Mutational analysis of an antibody Fv against a Salinarchaeum protein

The target is a halobacterial output domain-containing protein from Salinarchaeum.

Target sequence: MGDNGATPASVRVVRSLADAQGMDPSELTFRLGDVIDTDALDAMAAHDGNGWELSFEVEDHEVRVVPGEPIVVDGTEYH

Starting Fv, numbered sequentially along each chain: VH: EVKLHQSGAELVNPGASVKISCKAPGYTFTNFPMEWVKQRPGHGLEWIGEIHLKNGKTNYNEKFKDKATFTADTSSNTAYMQLSSLTSDDSAVYYCAKPPPEYWGQGTTVTVSS VL: DIELTQSPSSMYASLGERVTITCKASQDIYGFVNWFQQKPGKSPKTLIYHASKLADGVPSRFSGSGSGQDYSLIISSLEFEDMGIYYCLQHLDLPFTFGGGTKLELK

Predicted starting complex, target first:
Amino acid sequence: MGDNGATPASVRVVRSLADAQGMDPSELTFRLGDVIDTDALDAMAAHDGNGWELSFEVEDHEVRVVPGEPIVVDGTEYH
Amino acid sequence: EVKLHQSGAELVNPGASVKISCKAPGYTFTNFPMEWVKQRPGHGLEWIGEIHLKNGKTNYNEKFKDKATFTADTSSNTAYMQLSSLTSDDSAVYYCAKPPPEYWGQGTTVTVSS
Amino acid sequence: DIELTQSPSSMYASLGERVTITCKASQDIYGFVNWFQQKPGKSPKTLIYHASKLADGVPSRFSGSGSGQDYSLIISSLEFEDMGIYYCLQHLDLPFTFGGGTKLELK
């Protein structure tokens, strides 16, 4: 183990929300950090533990984060 | 096409306040943040902060939290920035801008007399 | 705060020359970078968004590239109208921050 190229969960969430809307991330009209503590999300996701999932809403989209799995937006996986 | 229109230039005394407006006239309301940027000669561009036009949520650069106050009037698609306790360091061109495709207002020059 | 270091701070270039302006971030910013052009007496104009996407109405001689911490704005063949100051902006994390600018002048 030692993947120094791992993308933070918060960045993966932003990309997934952009993809779900057919947008580039720069076109999004919200700040993820206004909805959820992104440092906390990234810290949880970087931990080796599992057995948790997190669900929250951003605008009209439901986001689900599960350790080791793709981000889910409105029931669709985004890789 | 949406264009951002800012209020005119201001010449003010030290210690005064000014309020700059930024109107986004168009045929529909949009749900986007309005960004505010400061430009002084030799100092480049500095992000002051933003206001979300729909719900009034604000985010301030810590450097400007005691200097700038953002408000918005969603019925007129107009954002405002008030600058308080003006000093010579506040003499600058101030821009409003919206996210991509990013459009910039024409700028508002504020000159604080010495 | 994420700091952006733009290079060079100023440069001279000839018409038709390939020009490269760089922007280095203090941490990975994952393509969350925009590029702007500002001509004298004018407001900034968006050239490139999200590292590589050309804004509407911008000539195809402009392009952007990069990843991680290192990003570039490229003018493939310099035109007289390209004189001005160029800025990068990161929009990954608040506060948003700009590079120090690159003044491009005709040689």

The structures and binding effects described here, however plausible, are computed and have not been measured.

Trial 1 makes the light-chain mutation Y30→T, replacing a tyrosine that lies against target T7, P8 and V11. Computed binding goes down sharply, and no reliable complex emerges. Threonine is probably too small to cover the surface that the ring occupies.

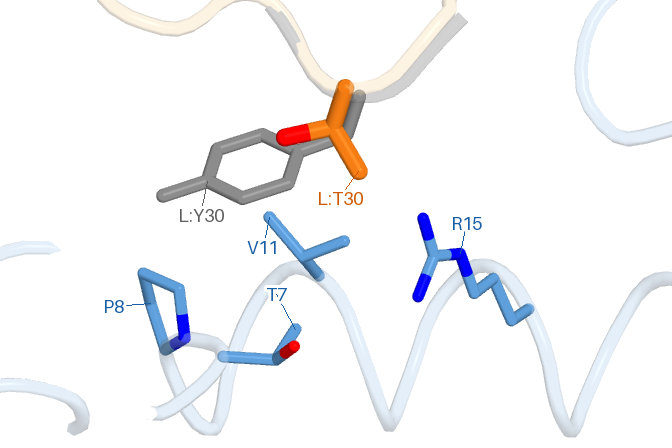
Light-chain Y30→T overlaid on the parent pose, with the old side chain gray, the new one orange, and target T7, P8, V11 and R15 blue. Dashes in these pictures mark polar contacts in a single prediction; some don't hold up in repeat predictions, and the text doesn't count them.

Trial 2 combines light-chain F32→I and K53→Y. F32 contacts target V14 and P25, while K53 forms a salt bridge with target D24. The variant is expected to be a much weaker binder and cannot be placed on the target with confidence. Loss of the flat ring, the charge pair or both could be responsible.

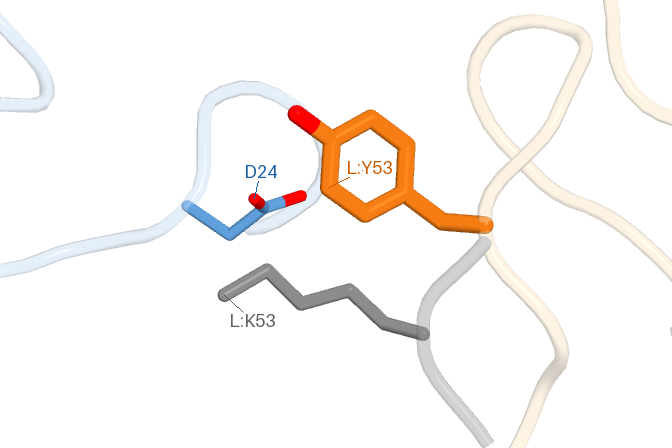
Light-chain K53→Y beside target D24.

In trial 3, light-chain F32→D alone changes the ring that meets target V14 and P25. This is predicted to diminish binding greatly, leaving the binding mode unresolved. A carboxylate is costly to strip of water, and these nonpolar partners likely offer nothing in return.

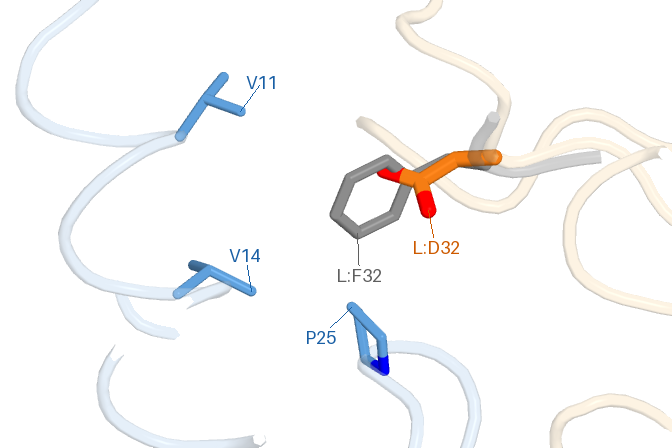
Light-chain F32→D overlaid on the parent pose, with target V11, V14 and P25.

Trial 4 introduces heavy-chain P100→M in CDR-H3, where proline rests on target S26. Computed binding is essentially unchanged, so the starting Fv remains the parent sequence. Methionine only grazes target S26 and E27, suggesting that its extra length finds little to hold.

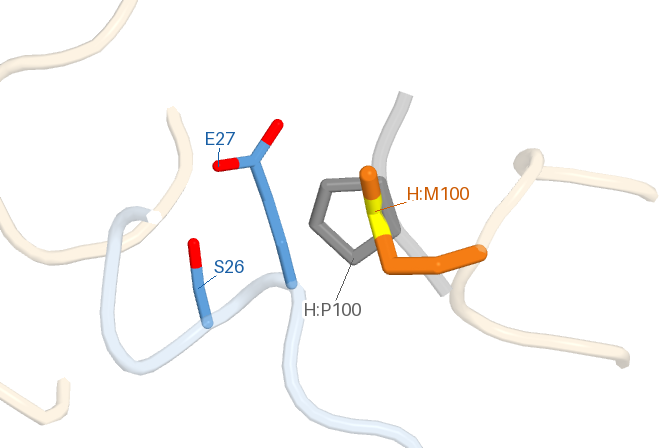
Heavy-chain P100→M with target S26 and E27.

Trial 5 pairs heavy-chain N59→H and E102→K. N59 hydrogen-bonds to target D34, and E102 has no persistent target contact. Computed binding goes up, and both mutations enter the parent sequence. H59 keeps the hydrogen bond and adds packing against target R31, while heavy-chain P100 gains contact with target E27. K102 also lacks a steady partner, although its positive charge may suit this acidic target. Either mutation could account for the gain.

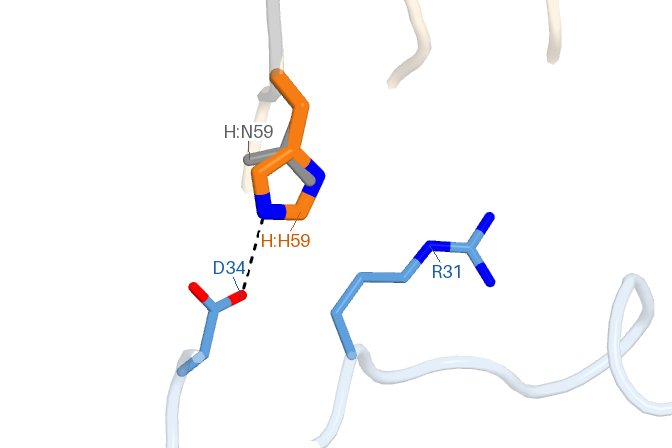
Heavy-chain N59→H with target R31 and D34, the earlier binder overlaid on the new pose.

Trial 6 combines the heavy-chain reversion H59→N with light-chain H91→N. H59 engages target R31 and D34, and H91 sits against target S26. The result is expected to be a weaker binder. N59 retains only the bond to D34, N91 scarcely reaches S26, and light-chain F32 loses a contact with target V11. The smaller amides appear to fill the interface less well than the rings, though their effects cannot be separated.

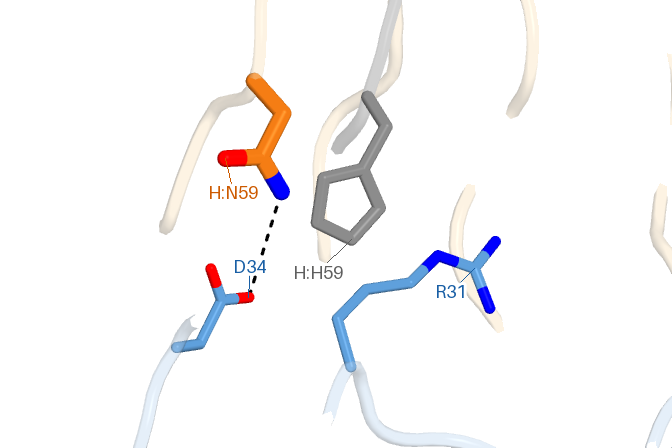
Heavy-chain H59→N with target R31 and D34.

Light-chain F32→Y and L92→F make up trial 7. In the parent sequence, F32 touches target V11, V14 and P25, and L92 just brushes V11. Computed binding goes down. F92 now packs against V11, but Y32 keeps only P25. The added hydroxyl or the bulkier neighbor may shift the ring at position 32 away from the valines.

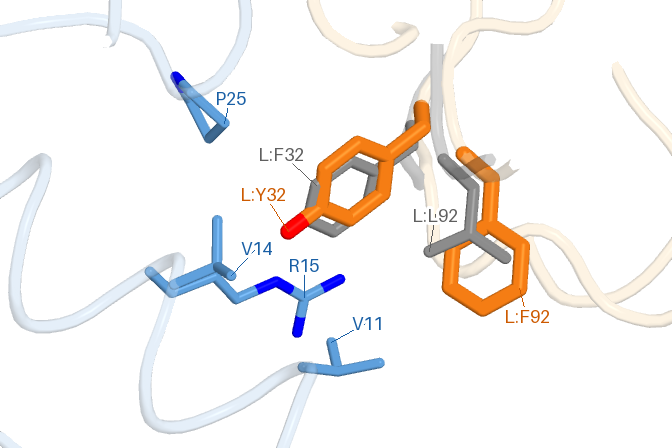
Light-chain F32→Y and L92→F with target V11, V14, R15 and P25.

Trial 8 tests light-chain Y30→N and H91→L. Y30 covers target T7, P8 and V11 and also has a backbone hydrogen bond to target R15, while H91 contacts target S26. The pair is predicted to diminish binding severely, and no dependable pose is found. As in trial 1, removing the tyrosine ring is a likely cause, though L91 may contribute.

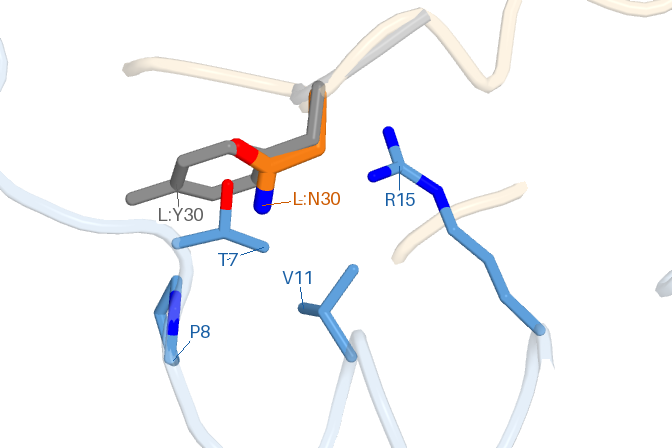
Light-chain Y30→N overlaid on the parent pose, with target T7, P8, V11 and R15.

Trial 9 makes the single mutation heavy-chain P100→G, at a proline that now contacts target D24 and E27. It is predicted to boost binding and is carried forward. G100 forms a backbone-to-backbone hydrogen bond with target S26. Light-chain N34 also gains a hydrogen bond to S26, and light-chain H91 reaches target P25. Unlike proline, glycine has a backbone NH, but so does the methionine of trial 4. Its small size and flexibility therefore probably matter, letting S26 settle between the two chains.

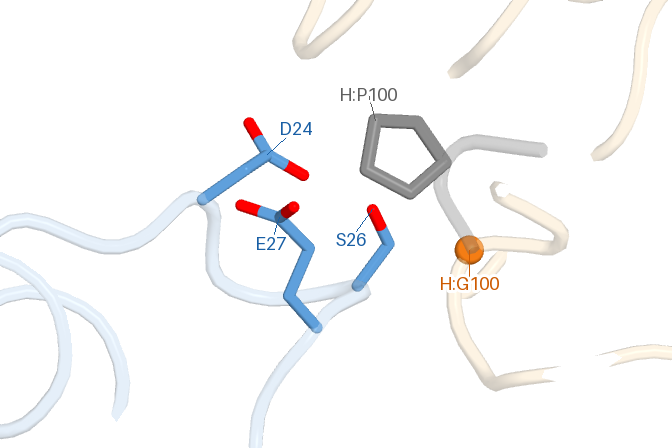
Heavy-chain P100→G with target D24, S26 and E27.

In trial 10, the mutations are light-chain Y30→G and Y49→A. Y30 engages target T7, P8, V11 and R15, and the framework residue Y49 lies against target D24. Computed binding goes down steeply, with no trustworthy model of the complex. Removing two rings presumably takes away too much packing surface.

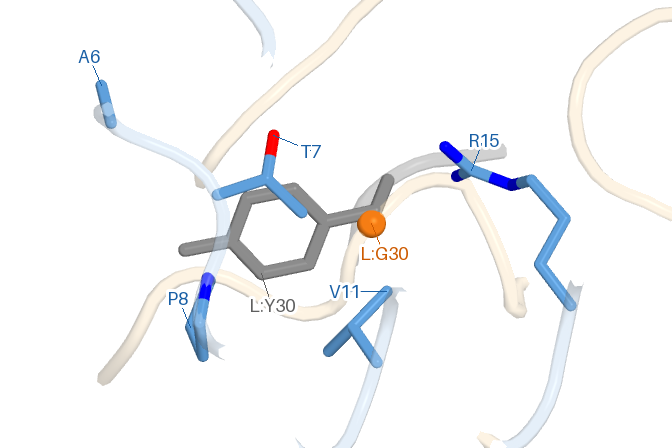
Light-chain Y30→G with target A6, T7, P8, V11 and R15.

Trial 11 applies light-chain N34→G and L94→V, where N34 hydrogen-bonds to target S26 and L94 lies against target R31. This variant is expected to be a weaker binder. G34 makes no lasting contact, and V94 hardly reaches R31. The bond from heavy-chain G100 to S26 also disappears, as does packing of heavy-chain P33 on target T29 and light-chain H91 on target P25. The contacts around S26 may depend on one another, although the shorter valine could share the blame.

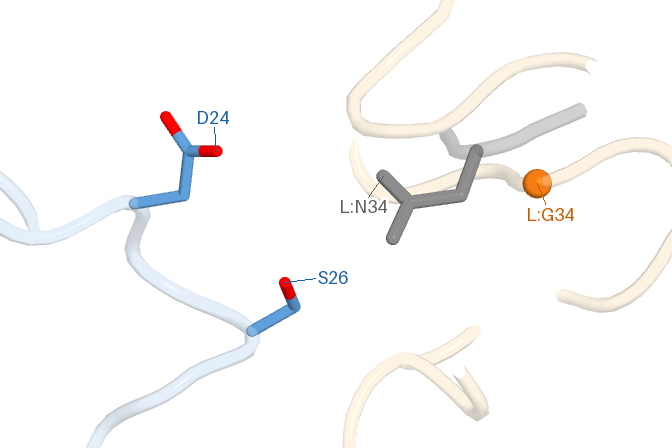
Light-chain N34→G with target D24 and S26.

Trial 12 introduces light-chain Y30→S and Y49→P, the first at the contact with target T7, P8, V11 and R15 and the second at target D24. Computed binding goes down. S30 preserves the backbone bond to R15 but none of the packing, and P49 only skims target D24 and S26. Heavy-chain F32 and light-chain H50 gain contacts, but both hydrogen bonds to S26 are lost, suggesting that the interface shifts without the rings. The contacts do not explain why the drop is milder than in trial 10.

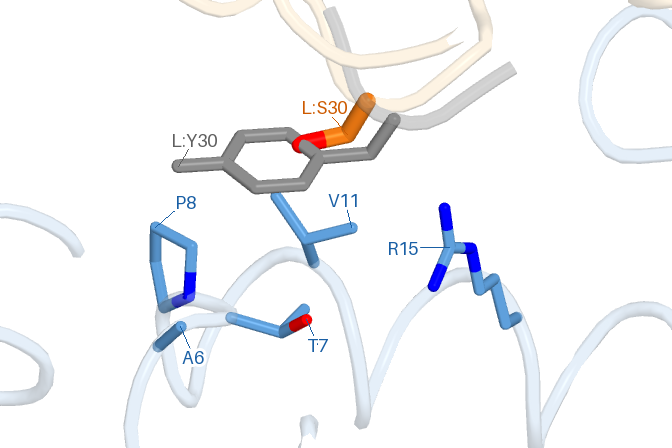
Light-chain Y30→S with target A6, T7, P8, V11 and R15.

Trial 13 combines light-chain Y30→M and F32→Y. Between them, the original rings cover target T7, P8, V11, V14, R15 and P25. The variant is expected to be a far weaker binder, and its placement is uncertain. Flexible methionine may be a poor substitute for a flat ring, with the added hydroxyl at position 32 possibly compounding the loss.

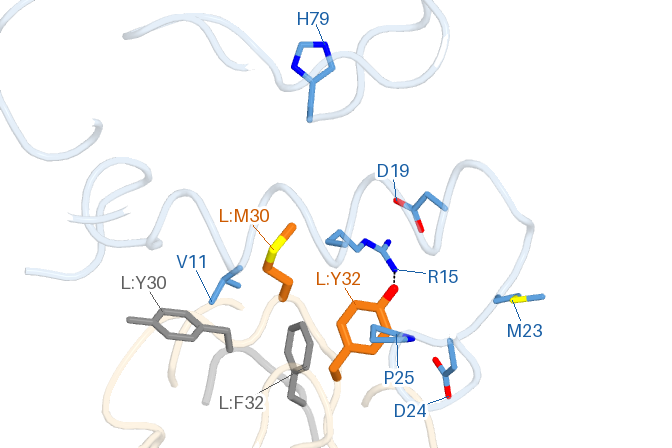
Light-chain Y30→M and F32→Y with target residues including V11, R15, D24 and P25.

Heavy-chain E35→S and E50→I, in trial 14, replace two glutamates that each form a salt bridge with target R31. Together they are predicted to diminish binding drastically, and no convincing complex results. The arginine probably needs a countercharge to sit in the interface, though the trial does not show which glutamate matters more.

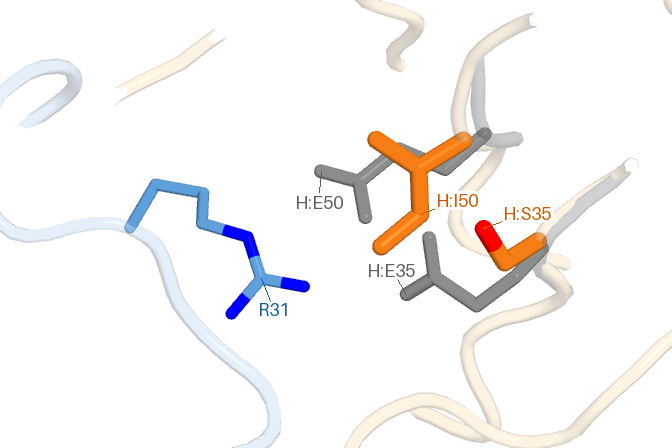
Heavy-chain E35→S and E50→I overlaid on the parent pose, with target R31.

Trial 15 pairs light-chain F32→Y and F96→N. F32 contacts target V11, V14, R15 and P25, and F96 rests against target R31. Computed binding goes down. Y32 keeps most of its packing and hydrogen-bonds to the backbone of V11 and R15. However, N96 makes only glancing contact with R31, and heavy-chain E35 loses its salt bridge. The F96 ring may hold the arginine in place for that bridge, but a cost from Y32 cannot be excluded.

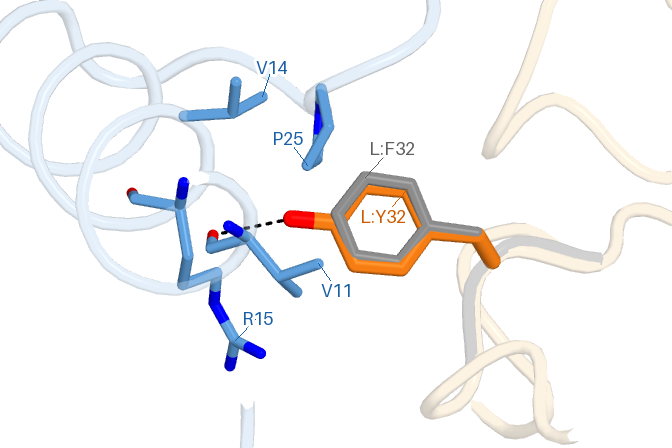
Light-chain F32→Y with target V11, V14, R15 and P25.

Trial 16 tests heavy-chain P33→L and K57→R, at residues touching target T29 and D34, respectively. The variant is expected to be a stronger binder and becomes the parent sequence. L33 maintains the T29 contact, while R57 packs against D34 and forms a salt bridge that lysine makes in the starting model but not in the immediate parent. Arginine's broad charged group may reach the aspartate more readily, or leucine may fit better against T29.

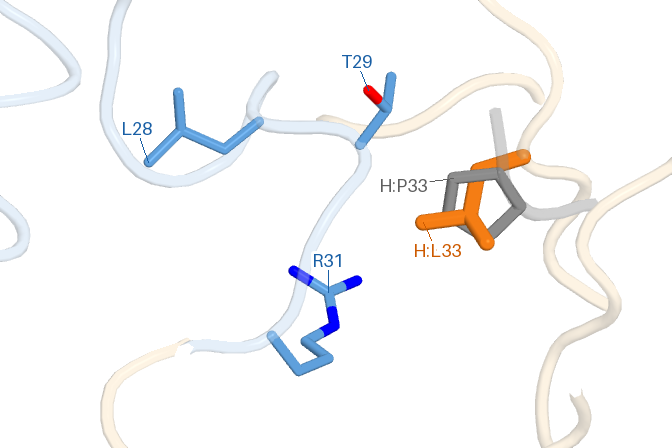
Heavy-chain P33→L with target L28, T29 and R31.

The best design overall carries heavy-chain P33→L, K57→R, N59→H, P100→G and E102→K, with the light chain unchanged. It is expected to be a much stronger binder than the starting Fv. Its interface is modelled with confidence, and here K102 forms a salt bridge with target E27.

Final sequence: VH: EVKLHQSGAELVNPGASVKISCKAPGYTFTNFLMEWVKQRPGHGLEWIGEIHLKNGRTHYNEKFKDKATFTADTSSNTAYMQLSSLTSDDSAVYYCAKPGPKYWGQGTTVTVSS VL: DIELTQSPSSMYASLGERVTITCKASQDIYGFVNWFQQKPGKSPKTLIYHASKLADGVPSRFSGSGSGQDYSLIISSLEFEDMGIYYCLQHLDLPFTFGGGTKLELK

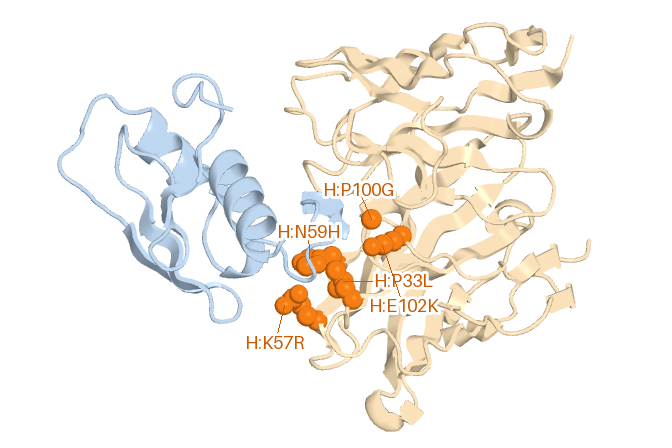
The final complex, with the target pale blue, the binder pale orange and the side chains that differ from the start shown as orange spheres.

The predictions favor aromatic cover for the largely nonpolar target surface at T7, P8, V11, V14 and P25, supplied by light-chain Y30 and F32. Around target R31, they favor the acidic heavy-chain E35 and E50, flanked by hydrophobic light-chain L94 and F96. Target S26 is best served by glycine at heavy-chain 100, with light-chain N34 providing a hydrogen bond and light-chain H91 and Y49 packing nearby. Heavy-chain R57 and H59 at target D34, K102 at target E27 and L33 at target T29 complete the preferred set, although each is supported only as part of a pair.

The predictions argue against replacing the light-chain Y30 ring with a nonaromatic side chain, placing an acid at light-chain 32, or removing both glutamates that face target R31. Tyrosine at light-chain 32 also accompanies lower computed binding in every combination tried, even when it adds hydrogen bonds.